Antibody Fv designs against a bacterial DUF2000 domain-containing protein

Target: MYNENNEFLTVLSEVPTRCTIIMNSSLSGGLLANAIAVIALTAGRRHPVLLGEPLIDASGEAHPGLIPTGIPMLCTTQDDLQALRKAALEKGCDVIDFPVEGQKTKNYEEFLAITKDIPSEDMNYLGIALVGAKNKISKLTGKCEMIK

Starting design, with each chain numbered sequentially: VH: DVQLQESGPSLVKPSQTLSLTCSVTGDSITRVRRSWIRKFPGNRLEYMGFVDFAGNVNYNPSLKSRISITRDTSKNQYYLDLNSVTTEDTATYYCANGDFDYWGQGTLVTVSA VL: DIVLTQSPATLSVTPGNSVSLSCRASQSVQAKLHWYQQKSHESPRLLIKYTSTRESGIPSRFSGSGSGTDFTLSINSVETEDFGMYFCQQLGYLPLTFGGGTKLEIK

All structures and changes in binding described here were predicted, not measured.

The first design combined heavy-chain Phe53Tyr + Asp99Thr + light-chain Leu91Ile. Phe53 had rested against target Val11, Glu14, Val15, Pro16 and Val49, Asp99 had hydrogen-bonded to target Ser13, and Leu91 had grazed target Leu9. The predicted effect was strongly negative. No reliable complex emerged, and no single substitution could be blamed.

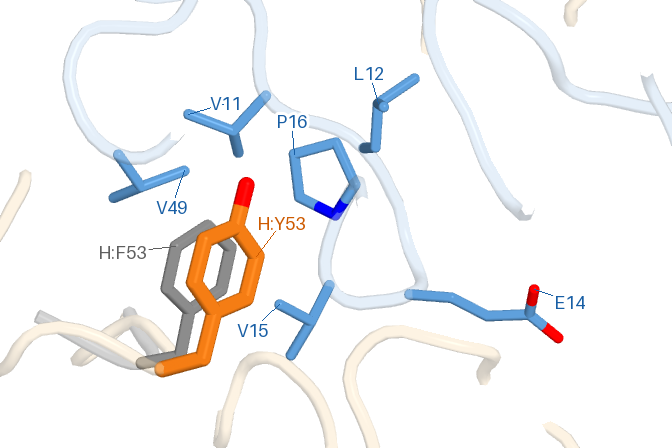
Heavy-chain Phe53Tyr by target Val11, Glu14 and Val49, with the old side chain gray, the new one orange and the target blue. Dashes in these pictures mark polar contacts in a single prediction; the text counts only contacts that most of the models share.

Heavy-chain Asp52Tyr replaced a residue that lay against target Tyr2 and hydrogen-bonded to it. The predicted effect was large and negative, with no dependable binding mode. A bulky ring may not fit where the short carboxylate sat.

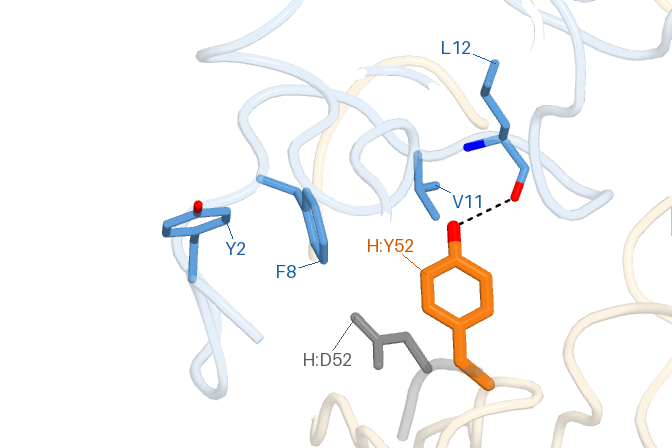
Heavy-chain Asp52Tyr near target Tyr2, Phe8 and Val11.

Light-chain Pro95Asn changed a residue with no lasting target contact. Its predicted effect was negative. Asn95 also stayed clear of the target, while light-chain Leu94 picked up target Val11 and heavy-chain Arg33 stopped packing against target Ser13. The proline may have held its loop in a useful shape.

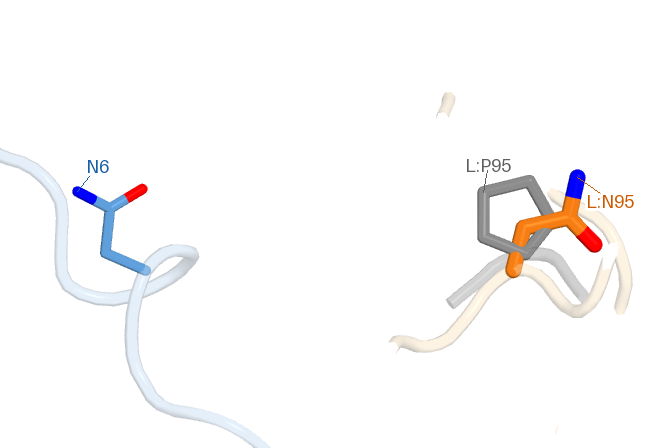
Light-chain Pro95Asn with target Asn6.

Heavy-chain Phe53Tyr was then tried alone, on the ring lying among target Val11, Glu14, Val15, Pro16 and Val49. The predicted effect was positive, and this design became the parent. Tyr53 kept those contacts, reached target Leu12 and hydrogen-bonded to its backbone. The hydroxyl probably added a polar anchor without sacrificing aromatic packing.

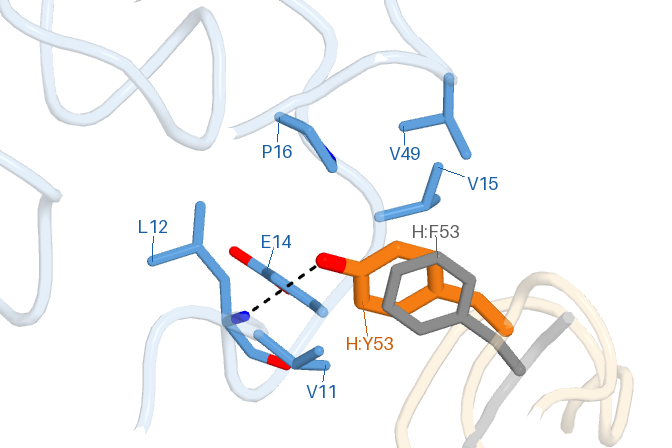
Heavy-chain Phe53Tyr among target Val11, Leu12, Pro16 and Val49.

Next came heavy-chain Asp52Leu + Gly98Asn + light-chain Lys32Arg. In the parent, Asp52 lay against target Val11, Gly98 brushed target Ser13, and Lys32 skimmed target Phe8 and Leu9. The predicted effect was sharply negative, and the antibody could not be placed reliably. Losing Asp52 again was a plausible cause, though it was not isolated.

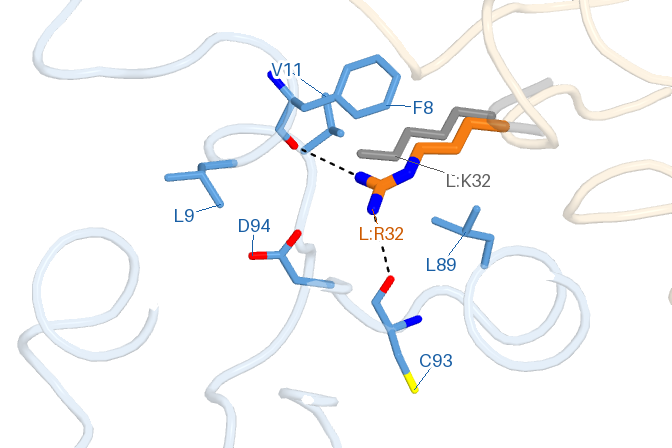
Light-chain Lys32Arg near target Phe8, Leu9 and Asp94.

Heavy-chain Arg31Glu + Ala54Gly + light-chain Leu91Phe followed. Arg31 had formed a salt bridge with target Glu14 and a backbone hydrogen bond with target Val15. Ala54 and Leu91 had lightly touched target Val49 and Leu9, respectively. The predicted effect was neutral. Glu31 kept only the backbone bond, Gly54 lost contact and Phe91 remained peripheral. The salt bridge seemed dispensable, unless another substitution compensated.

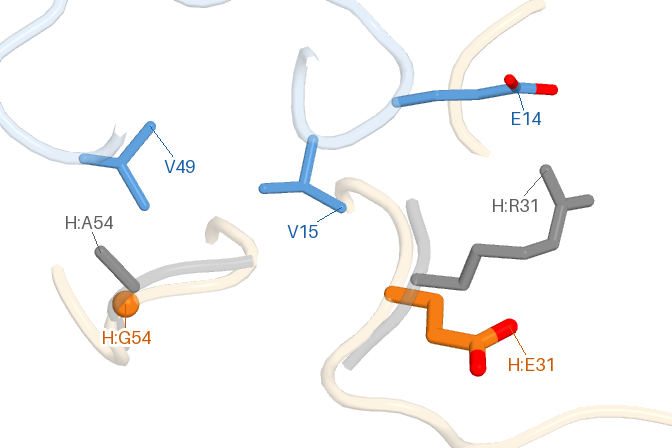
Heavy-chain Arg31Glu + Ala54Gly near target Glu14, Val15 and Val49.

Heavy-chain Tyr53Leu removed the ring that packed along target Val11 to Pro16 and bonded to the Leu12 backbone. A large negative effect was predicted, with no convincing complex. Since phenylalanine had also served here, the site probably needed a broad aromatic face more than hydrophobicity alone.

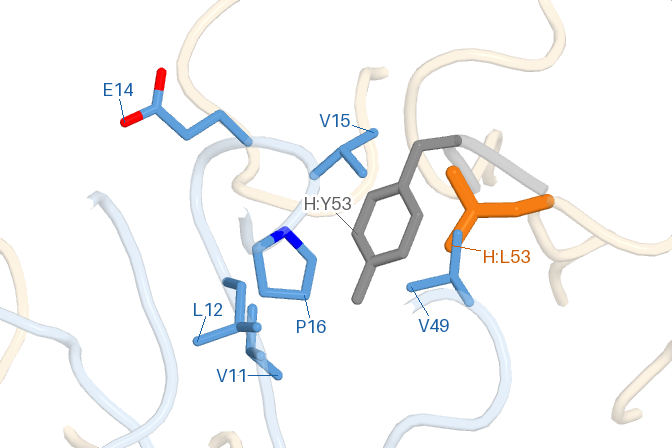
Heavy-chain Tyr53Leu beside target Val11, Leu12, Pro16 and Val49.

In heavy-chain Ala54Arg + Gly98Asn + light-chain Tyr50Asn, the first two positions had only grazed target Val49 and Ser13, whereas Tyr50 had covered target Glu90, Lys91 and Gly92. The predicted effect was strongly negative, leaving the binding mode unresolved. Lost aromatic packing or crowding at the two small residues could have been responsible.

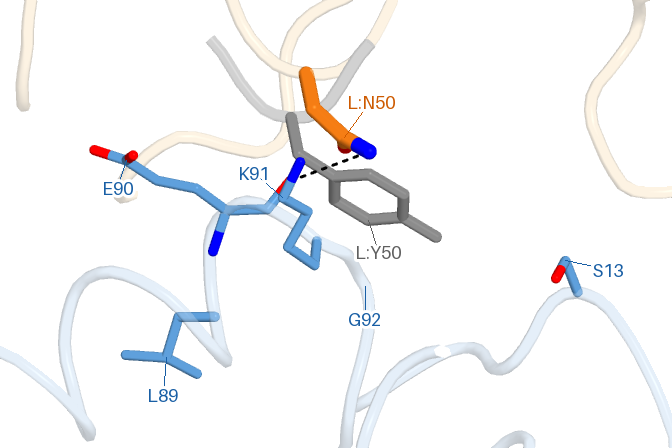
Light-chain Tyr50Asn near target Glu90, Lys91 and Gly92.

Heavy-chain Arg33Leu replaced a side chain that hydrogen-bonded to the backbone of target Val11 and Leu12 and lay against Ser13. The predicted effect was negligible, so the parent stayed. Leu33 packed against target Val11, Leu12 and Ser13 and kept the main-chain bond to Ser13. Nonpolar contact apparently made up for the lost hydrogen bonds.

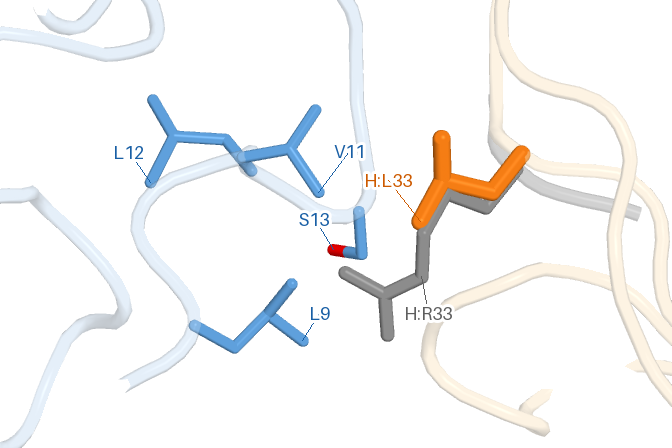
Heavy-chain Arg33Leu beside target Val11, Leu12 and Ser13.

Heavy-chain Arg33Leu + Phe100Tyr + light-chain Lys32Arg came next. Arg33 had bonded to the backbone of target Val11 and Leu12, Phe100 had no persistent contact, and Lys32 had skimmed target Phe8 and Leu9. Here the predicted effect was positive, and all three substitutions entered the parent. Leu33 packed as before, Tyr100 stayed off the target, and heavy-chain Tyr53 lost its contacts with target Leu12. Arg32 lay against target Phe8, bonded to the Leu9 backbone and formed a salt bridge with Asp94, despite the nearby positive charge of target Arg46. These contacts suggested a role for Arg32, but the gain belonged to the combination.

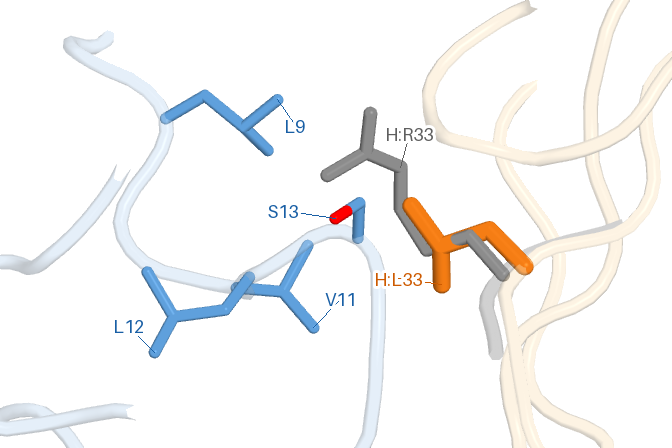
Heavy-chain Arg33Leu with target Leu9, Val11, Leu12 and Ser13.

Light-chain Arg32Val changed the residue linking target Phe8, Leu9 and Asp94. The predicted effect was large and negative. Val32 kept only the Phe8 contact, probably because a short nonpolar side chain could supply neither the hydrogen bond nor the salt bridge.

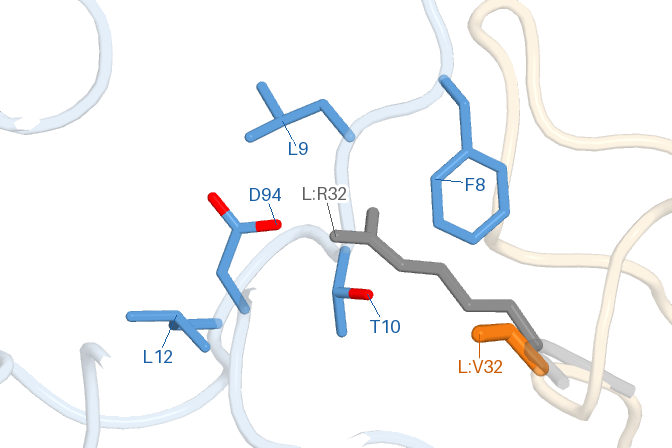
Light-chain Arg32Val near target Phe8, Leu9 and Asp94.

Heavy-chain Ala54Glu + light-chain Gln30Arg + Arg32Tyr altered the same site again. Ala54 had no stable contact in this parent, Gln30 had rested on target Phe8 and Leu89, and Arg32 had engaged target Phe8, Leu9 and Asp94. Overall the predicted effect was neutral, and the parent was kept. Glu54 touched target Val49, while Tyr32 packed against target Thr10 and Leu89 and bonded to the Cys93 backbone. Arg30 formed salt bridges with target Asp94 and Asp97 and bonded to the Val95 backbone, though it sat near target Arg46 and Arg85. It may have taken over the charge pairing from position 32.

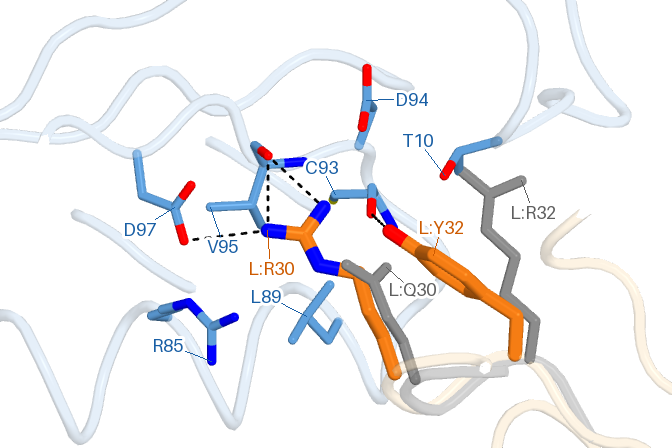
Light-chain Gln30Arg + Arg32Tyr near target Thr10, Leu89, Asp94 and Asp97.

Heavy-chain Leu33Arg + Tyr53Phe + Tyr100Phe restored the starting heavy chain. Leu33 had packed along target Val11 to Ser13, Tyr53 had touched target Val11, Glu14, Val15 and Val49, and Tyr100 had made no regular contact. The predicted effect was negative. Arg33 regained its bonds to the target backbone and Phe100 stayed clear, but Phe53 touched only target Glu14, Val15 and Pro16. Light-chain Arg32 alone therefore did not account for the parent's predicted advantage.

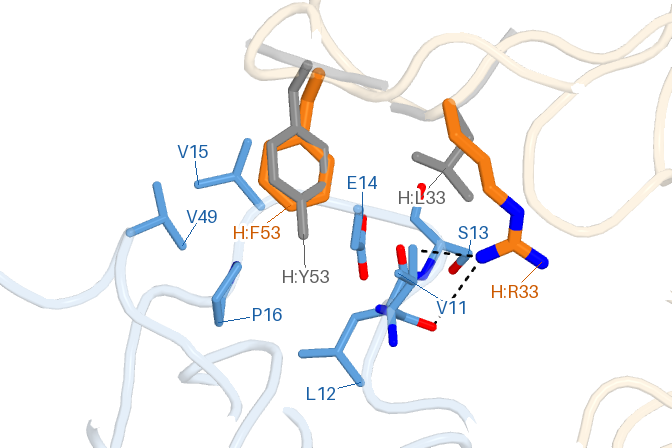
Heavy-chain Leu33Arg + Tyr53Phe along target Val11 to Pro16 and Val49.

Heavy-chain Arg31Lys + Val57Ile + light-chain Tyr93Ala replaced residues that had, respectively, bonded to target Glu14 and Val15, brushed target Tyr2 and packed against target Phe8. A negative effect was predicted. Lys31 lost its bonds, Ile57 remained marginal, and Ala93 only grazed target Leu9. Light-chain Gln30 also left target Phe8. Uncovering that ring was a plausible cost, since the Glu14 salt bridge had earlier been lost without a net penalty.

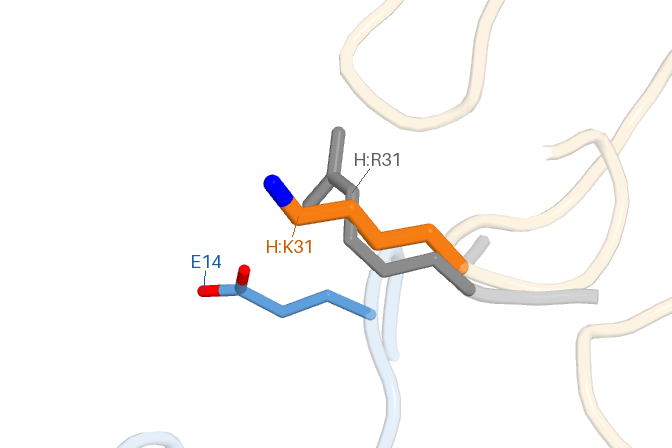
Heavy-chain Arg31Lys beside target Glu14.

Heavy-chain Arg31Lys + light-chain Arg32His + Leu94Val involved the partners of target Glu14 and Asp94, along with Leu94, which had packed against target Tyr2 and Leu9 and bonded to the Asn6 and Glu7 backbone. The predicted effect was strongly negative. Both salt bridges disappeared, His32 merely packed against target Phe8 and Thr10, and Val94 made only glancing contacts. The weakened light-chain grip probably mattered, although the substitutions were not separated.

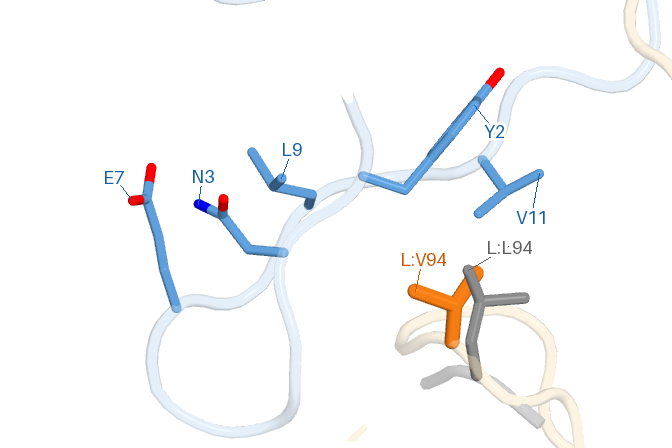
Light-chain Leu94Val near target Tyr2, Glu7 and Leu9.

The best design was the tenth, carrying heavy-chain Arg33Leu + Phe53Tyr + Phe100Tyr + light-chain Lys32Arg. Its predicted effect relative to the start was strongly positive, and its interface was modelled with confidence.

Final design: VH: DVQLQESGPSLVKPSQTLSLTCSVTGDSITRVLRSWIRKFPGNRLEYMGFVDYAGNVNYNPSLKSRISITRDTSKNQYYLDLNSVTTEDTATYYCANGDYDYWGQGTLVTVSA VL: DIVLTQSPATLSVTPGNSVSLSCRASQSVQARLHWYQQKSHESPRLLIKYTSTRESGIPSRFSGSGSGTDFTLSINSVETEDFGMYFCQQLGYLPLTFGGGTKLEIK

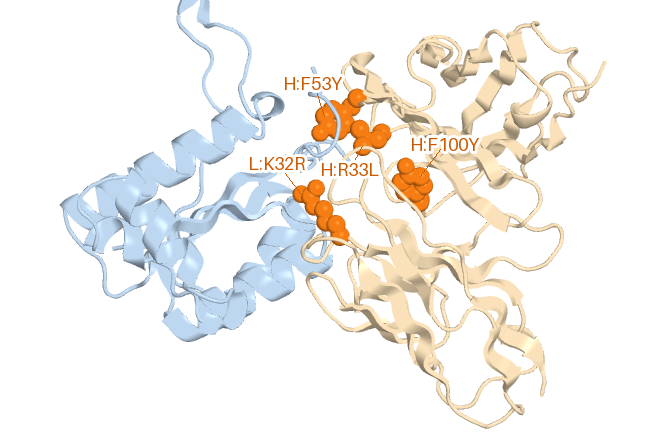
The whole final complex, with the target pale blue, the binder pale orange and side chains that differ from the start as orange spheres.

The predictions favored a binder that followed the target's N-terminal loop, from Met1 to Val15, while also covering target Leu89 to Asp94. Heavy-chain position 53 needed an aromatic ring, preferably tyrosine, against target Val11, Glu14, Val15 and Val49. Heavy-chain position 52 did best as a short aspartate by target Tyr2, and position 33 accepted arginine or leucine. Light-chain position 32 favored arginine, reaching the target Leu9 backbone and Asp94, with tyrosine tolerated in a design that also carried light-chain Arg30.

The predictions disfavored heavy-chain Tyr52 or Leu53, and light-chain Val32 or Asn95. On weaker evidence from combined substitutions, they also favored keeping heavy-chain Gly98 and Asp99 by target Ser13, light-chain Tyr50 over target Glu90, and light-chain Tyr93 and Leu94 against target Phe8 and Leu9.